The target is plastocyanin A/B from Petroselinum crispum.

Target sequence: AEVKLGSDDGGLVFSPSSFTVAAGEKITFKNNAGFPHNIVFDEDEVPAGVNAEKISQPEYLNGAGETYEVTLTEKGTYKFYCEPHAGAGMKGEVTVN

Starting antibody Fv, numbered sequentially along each chain: VH: QVQLVQSGAEVKKPGASVKVSCKASGYTFLFSHIHWVRQAPGQGLEWMGYIELLVDFGKYAQNFQDRVTMTRDTSISTAYMELSRLRSDDTAVYYCAREDYAKKNFAMDYWGQGTTVTVSS VL: DIVMSQSPSSLSASVGDRVTITCKSSQSLYKGHRKKNSLAWYQQKPGKSPKLLIYWADSLQSGVPDRFSGSGSGTDFTLTISSLQPEDFATYYCQQYYDGSTFGQGTKLEIK

This is the structural model for those sequences.
Amino acid sequence: AEVKLGSDDGGLVFSPSSFTVAAGEKITFKNNAGFPHNIVFDEDEVPAGVNAEKISQPEYLNGAGETYEVTLTEKGTYKFYCEPHAGAGMKGEVTVN
Amino acid sequence: QVQLVQSGAEVKKPGASVKVSCKASGYTFLFSHIHWVRQAPGQGLEWMGYIELLVDFGKYAQNFQDRVTMTRDTSISTAYMELSRLRSDDTAVYYCAREDYAKKNFAMDYWGQGTTVTVSS
Amino acid sequence: DIVMSQSPSSLSASVGDRVTITCKSSQSLYKGHRKKNSLAWYQQKPGKSPKLLIYWADSLQSGVPDRFSGSGSGTDFTLTISSLQPEDFATYYCQQYYDGSTFGQGTKLEIK
């Protein structure tokens, strides 16, 4: 699955902001507009036993085309956000089946 | 050298609006937030909100939600705070402050010199 | 909103004293992905803008003397000045930046 950091028109969003993957399926977060973005999973909003710190990418992706790849194995719903832009609504969720 | 330079002092009557400017230099303006914080005479610091600079979006403190508007002009690296329906207890020094989220801290590391707004009849 | 409570509201001390100021939040400020607490300390002298001292609860801002230190976790935080200097008499504020921002009410540090 591929998730854009920033919409094509420059919005501060994940695109798609809600999606489903199979357990072990690769998720690729790709900086689209070249603004600084990161991906942080909410510690209280991940399945039990998941280490939110380990799956997060707190260092910014600064350039267009930079990527962060992660695989999620524990089934359930994971919520994530962009730290500097969460106030503007840059949040998302992934469901692992 | 990071610098935030604010507009000059204002005297306003109750019911008017005031718009304070904050011109930034010495860093990447767009990859930051500008916060607005006020301080009434003899009182503590009161956070009013911040503005996102990449898009036209502000997040405001609940107490100011219905009276404050924060905007920016990215072509001149300037942020603005407008407070409407002024009353005497809005008399304060208004500060802008930078949050440079491209760095490791999200605190307000550089502050403007402050703008005194006096609201009197 | 997250409420920030400082104590004491004022305190008197002599040059050379060790001083502590405490700050308590109404909820945890801990960010697990950073292993840090979203808490800052500021110094303000009369007629001047606030100056950042400490961020992430315990990280010293560049240019701030190392007699200043921060500690604490979760909801309870402390600013310590290990040996007061004449220039340290000021008002000190804590600030949460976990969600939006909130300042404590301030602690005025006066010369004894």

All structures and binding effects described here are computed predictions, not experimental measurements.

The first step combines heavy-chain K104Q with light-chain K31R. The heavy-chain lysine has no lasting contact with the target, and the light-chain lysine only grazes target Y81. The variant ranks better and becomes the parent sequence. Heavy-chain Q104 hydrogen-bonds to the backbone of target P58 and lies against target Y60, while light-chain R31 still only grazes target Y81. The glutamine's neutral amide plausibly suits this site, although either substitution could contribute.

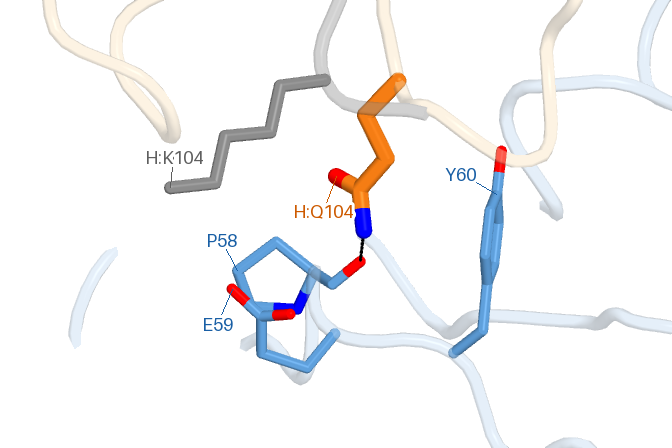
Heavy-chain K104Q beside target P58, E59 and Y60, with the old side chain gray, the new one orange and target residues blue. Here and below, any dashes link polar atoms that lie close in one sampled model; only those that persist from model to model count as bonds in the text.

Heavy-chain L54M replaces a leucine that rests on target L12 and F35. The substitution is predicted to be neutral and is not kept. Methionine meets target G34 instead, and nearby contacts shift: heavy-chain F31 leaves target F35, and heavy-chain Y101 trades packing on target H85 for P36. A flexible nonpolar side chain seems to allow a different but comparable arrangement.

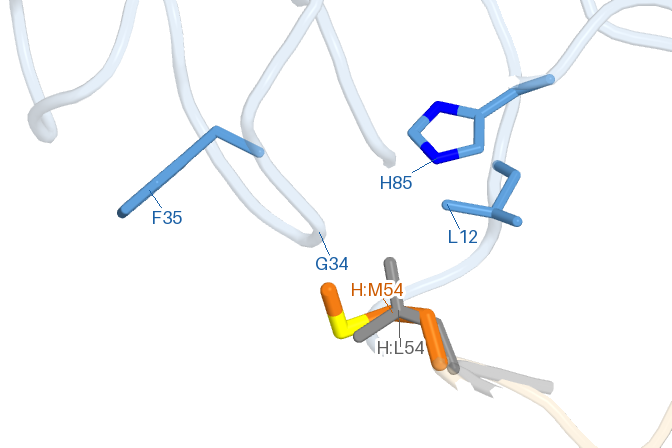
Heavy-chain L54M with target L12, G34, F35 and H85.

The next step pairs heavy-chain L54A, at the same leucine, with heavy-chain F31H, whose phenylalanine lies on target F35 and P36. This design is a far poorer predicted binder and is dropped. Both new residues keep their predecessors' partners, so the contacts alone do not explain the loss. Alanine may bury too little of this hydrophobic patch, histidine may be too polar for it, or both.

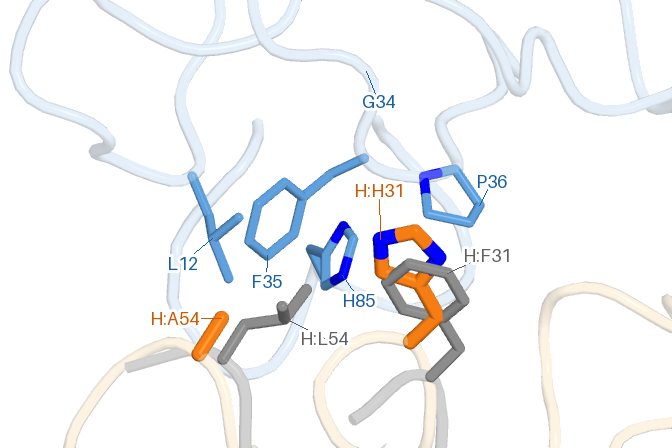
Heavy-chain F31H and L54A with target L12, G34, F35, P36 and H85.

Heavy-chain Y101I is tried with light-chain H33W. The tyrosine sits against target P84 and H85, hydrogen-bonding to H85 and, through its backbone, to target Y60. The histidine touches target V40 and hydrogen-bonds to target E83. The pair ranks far worse and is discarded. The complex cannot be modelled reliably, leaving the new contacts unknown. Isoleucine lacks the tyrosine's ring and hydroxyl, and tryptophan may crowd the histidine's site, but their effects cannot be separated.

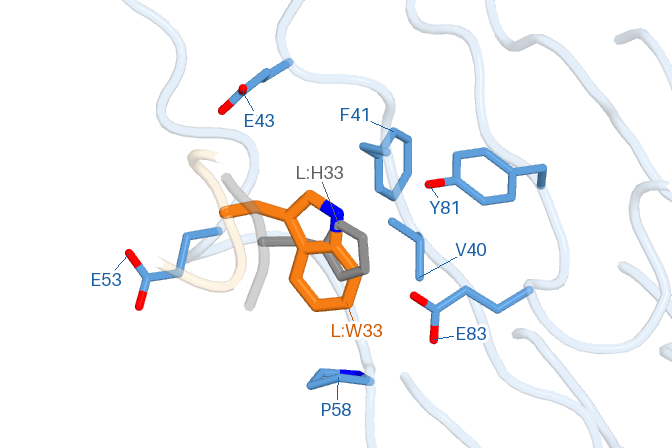
Light-chain H33W with target V40, F41, E43, E53, P58, Y81 and E83.

In the following step, heavy-chain F31I replaces the ring on target F35 and P36, and light-chain G32N replaces a glycine that brushes target E43 and E53. Predicted binding is about the same, so the parent sequence stands. Isoleucine retains the phenylalanine's partners, and asparagine reaches target E43. The result suggests that an aliphatic side chain can stand in for an aromatic one at heavy-chain position 31.

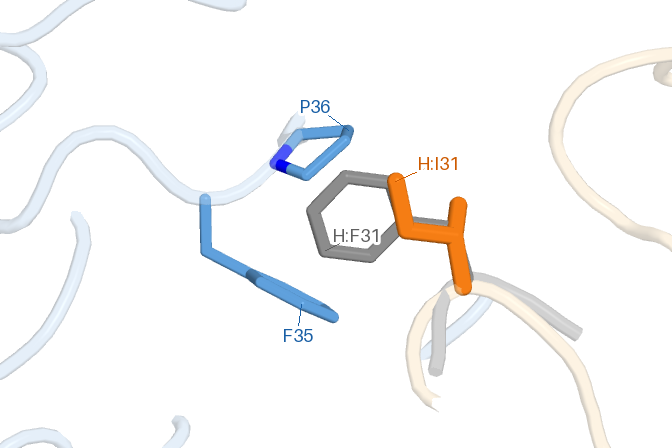
Heavy-chain F31I beside target F35 and P36.

Heavy-chain Y101S alters only the CDR-H3 tyrosine that engages target Y60, P84 and H85. It is predicted to be strongly deleterious and is not carried forward. No dependable binding geometry emerges, but here the loss can be assigned to a single position. Serine keeps a hydroxyl, yet it is probably too short to reach target H85 or cover the neighboring proline as the ring does.

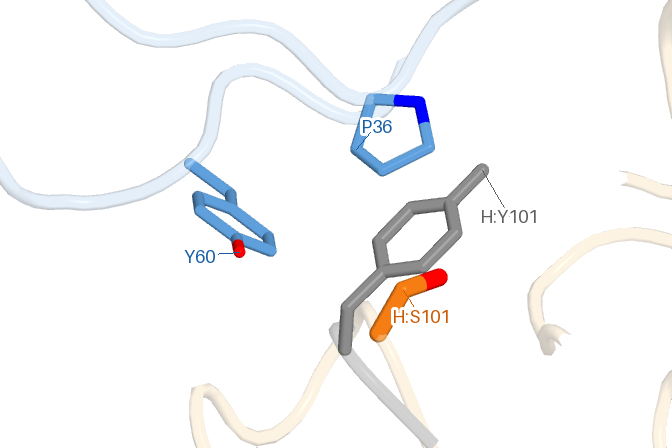
Heavy-chain Y101S near target P36 and Y60, with the old binder laid onto the new pose.

Heavy-chain Y101F removes just the hydroxyl from that tyrosine, and light-chain G32K accompanies it at the glycine near target E43 and E53. The variant is predicted to bind worse and is set aside. Phenylalanine keeps the backbone bond to target Y60 and packs against target F35, P36, Y60, P84 and H85, but the hydrogen bond to H85 is gone. The lysine touches target E43 without forming a salt bridge. Broader packing may not repay the lost hydrogen bond, though the lysine could share responsibility.

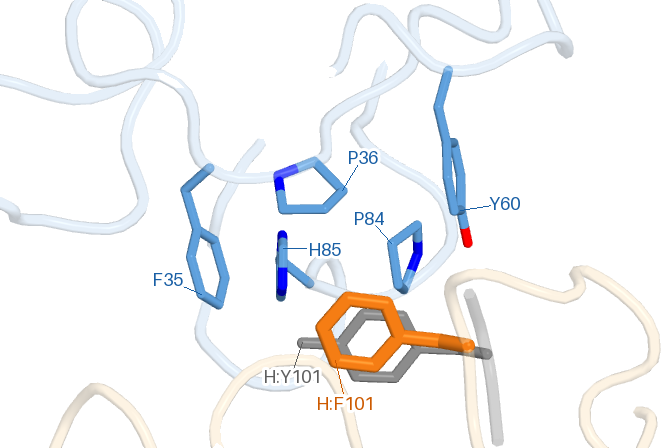
Heavy-chain Y101F among target F35, P36, Y60, P84 and H85.

Heavy-chain F31V and L54I come next, replacing the phenylalanine on target F35 and P36 and the leucine on target L12 and F35. Together they are predicted to improve binding, and both enter the parent sequence. Valine touches only target F35, while isoleucine keeps the leucine's partners, so no added contact accounts for the gain. Both side chains are nonpolar and beta-branched, and their restricted shapes may fit this patch well, but neither can be credited alone.

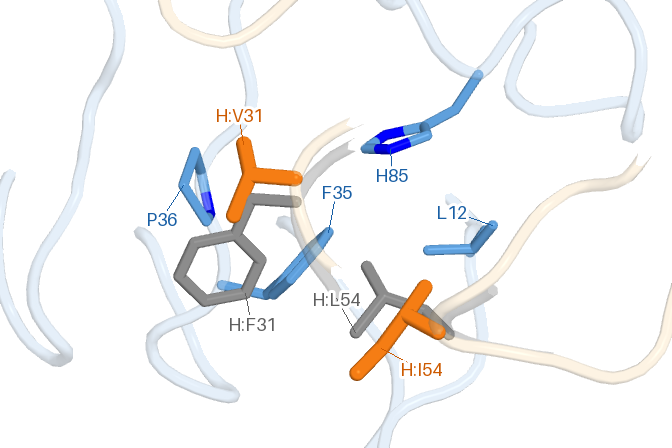
Heavy-chain L54I and F31V with target L12, F35, P36 and H85.

Light-chain R31K restores the starting lysine. In the current parent sequence, the arginine is modelled forming a salt bridge with target D42 and a hydrogen bond with target Y81. The reversion probably ranks worse, and arginine stays. Lysine merely skims target Y81, and heavy-chain H33 and F106 lose their packing against target P84. Positive charge alone may be insufficient here, since arginine's broad guanidinium group can span neighboring partners more readily than lysine's amine.

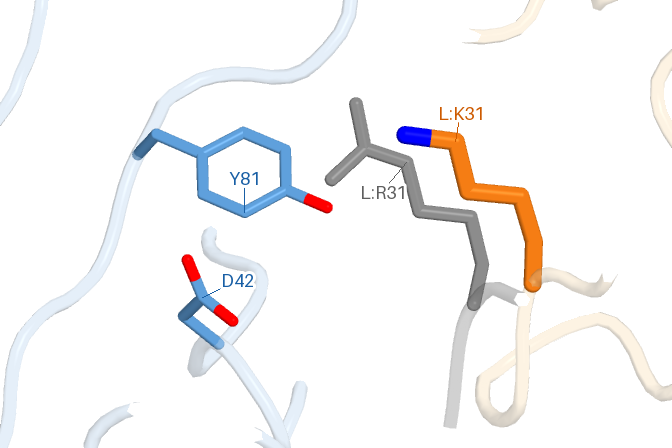
Light-chain R31K beside target D42 and Y81.

Another step joins heavy-chain V55F, at a valine touching target L12, with light-chain K35H, at a lysine salt-bridged to target E53. The design ranks about level with the parent sequence, which is retained. Phenylalanine still meets target L12, and histidine hydrogen-bonds to target E53. Both positions appear to tolerate changes that preserve the partner, unless opposing effects cancel.

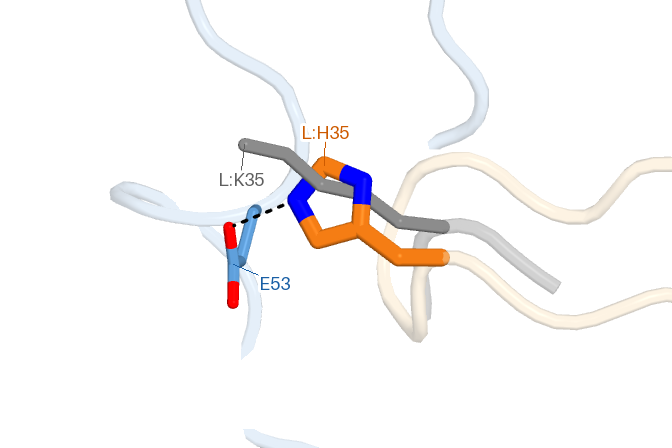
Light-chain K35H beside target E53.

Heavy-chain I54E and light-chain R31N replace, respectively, the isoleucine on target L12 and F35 and the arginine bonded to target D42 and Y81. The result is a much poorer predicted binder, and neither substitution is kept. Its placement on the target is too uncertain to assign contacts. Burying a carboxylate against nonpolar residues would probably be costly, and asparagine has neither the reach nor the charge of arginine, so either change could be responsible.

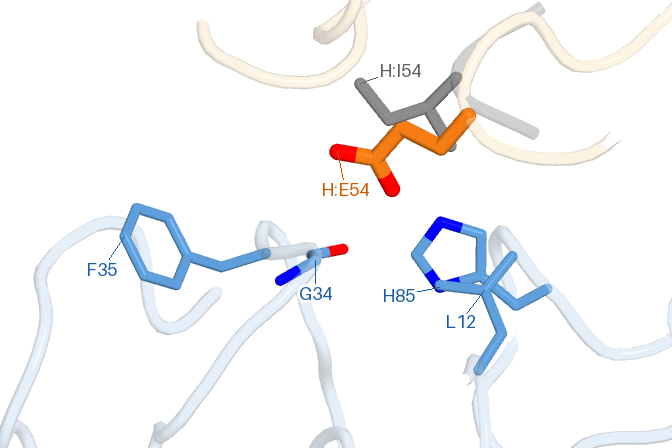
Heavy-chain I54E with target L12, G34, F35 and H85.

Heavy-chain F106Y adds a hydroxyl to a CDR-H3 ring that lies against target E83 and P84. This substitution is predicted to be slightly beneficial and joins the parent sequence. Tyrosine preserves the packing and adds hydrogen bonds to target Y60 and E83. The small gain likely arises because the ring already sits beside polar groups that can satisfy the hydroxyl, offsetting the cost of removing it from water.

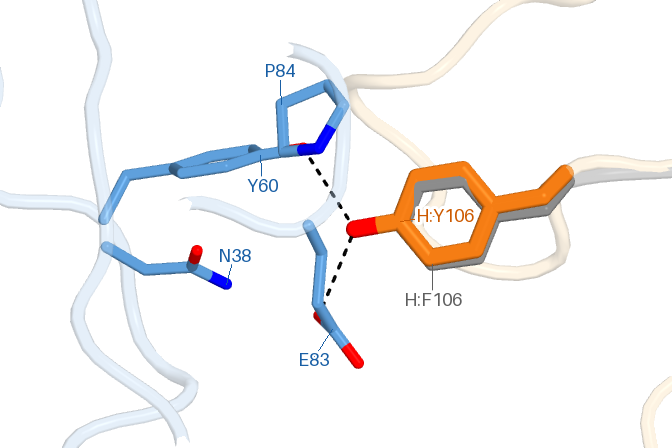
Heavy-chain F106Y among target N38, Y60, E83 and P84.

Heavy-chain L30Y, at a leucine in faint contact with target F35, is combined with light-chain R31Y, at the arginine that links target D42 and Y81. The combination is predicted to impair binding and is dropped. Heavy-chain Y30 settles against target F35, and light-chain Y31 hydrogen-bonds to target Y81 and E83. However, the salt bridge to target D42 disappears, and light-chain H33 loses its hydrogen bonds to target D42 and E83. Disruption of this polar network is a plausible cause, though the heavy-chain substitution may also matter.

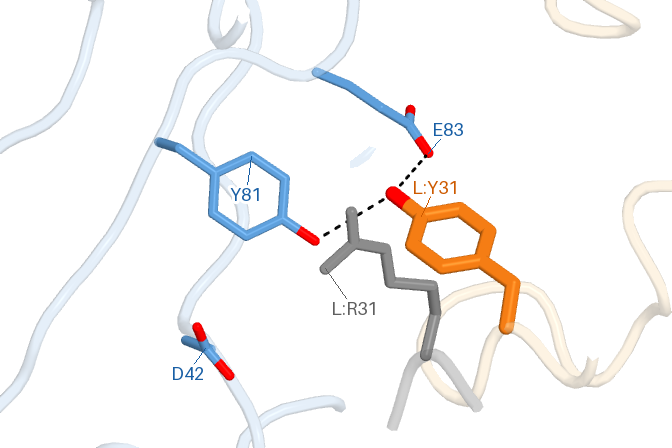
Light-chain R31Y with target D42, Y81 and E83.

Heavy-chain L53R changes a leucine with no persistent target contact, while heavy-chain Q104K reverts the glutamine that engages target Y60 and the P58 backbone. This variant ranks far worse, leaving the parent sequence in place. Modelling gives no trustworthy arrangement of the complex. Losing the glutamine's contacts would be consistent with the first step, but the arginine might also disturb the CDR-H2 loop beside the hydrophobic patch.

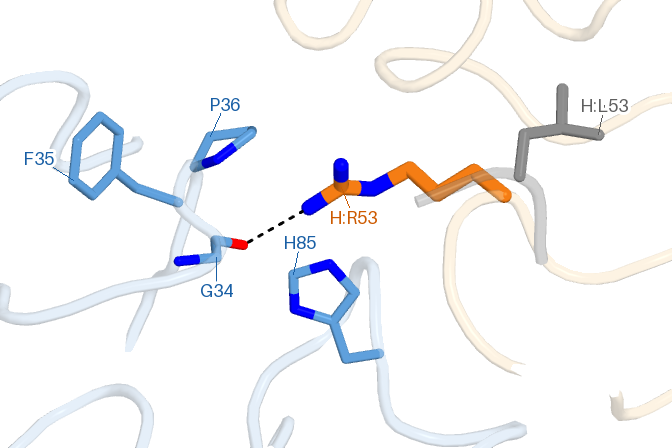
Heavy-chain L53R near target G34, F35, P36 and H85.

Light-chain H33Y and K35R are made together. The histidine touches target V40 and hydrogen-bonds to target D42 and E83, and the lysine pairs with target E53. The design is predicted to bind slightly worse and is not adopted. Tyrosine spreads over target V40, D42, E53, S56, P58 and E83 and makes a backbone hydrogen bond to D42, but none to E83. Arginine forms its salt bridge with target E43 instead, and light-chain R31 loses its bond to target Y81. Wider contact may not quite compensate for the rearranged polar bonds, although neither substitution is tested alone.

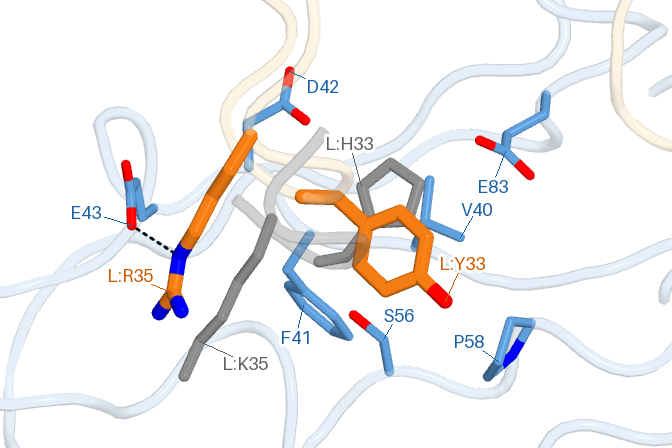
Light-chain H33Y and K35R with target V40, F41, D42, E43, S56, P58 and E83.

The best design carries heavy-chain F31V, L54I, K104Q and F106Y together with light-chain K31R. It ranks far better than the starting antibody, and its interface is predicted with confidence.

Final sequence: VH: QVQLVQSGAEVKKPGASVKVSCKASGYTFLVSHIHWVRQAPGQGLEWMGYIELIVDFGKYAQNFQDRVTMTRDTSISTAYMELSRLRSDDTAVYYCAREDYAKQNYAMDYWGQGTTVTVSS VL: DIVMSQSPSSLSASVGDRVTITCKSSQSLYRGHRKKNSLAWYQQKPGKSPKLLIYWADSLQSGVPDRFSGSGSGTDFTLTISSLQPEDFATYYCQQYYDGSTFGQGTKLEIK

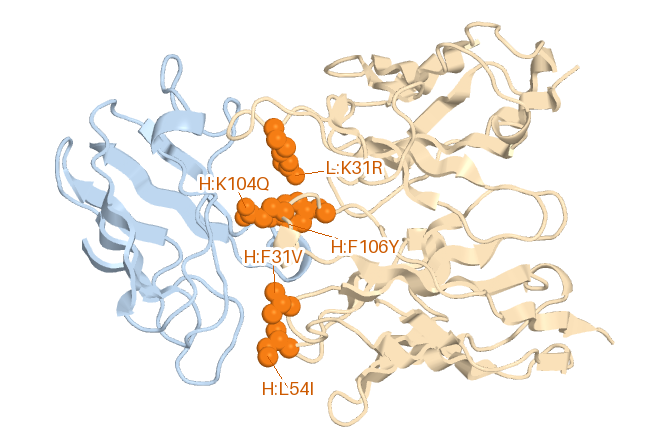
The final complex, with the target pale blue, the binder pale orange and side chains that differ from the start as orange spheres.

The predictions favor a binder that matches three kinds of surface on this target. Over the hydrophobic patch at target L12 and F35, they favor nonpolar side chains at heavy-chain positions 31, 54 and 55, with V31 and I54 the best pairing tried. Heavy-chain F57, never varied, covers target G87 and A88.

Around target Y60, P84 and H85, they favor rings that both pack and hydrogen-bond, namely tyrosines at heavy-chain positions 101 and, more modestly, 106. Heavy-chain Q104 and the unvaried heavy-chain H33 bond to the target backbone at P58 and P84, respectively.

Facing the acidic target residues D42, E53 and E83, they favor the basic and hydrogen-bonding side chains of light-chain R31, H33, R34 and K35, with arginine probably preferable to lysine at position 31.

The clearest thing to avoid is shrinking heavy-chain Y101. Paired substitutions also argue, less directly, against alanine or glutamate at heavy-chain position 54, histidine at heavy-chain position 31, positive charges at heavy-chain positions 53 and 104, and larger rings at light-chain position 33. Extra packing is not favored when it comes at the expense of well-placed polar bonds.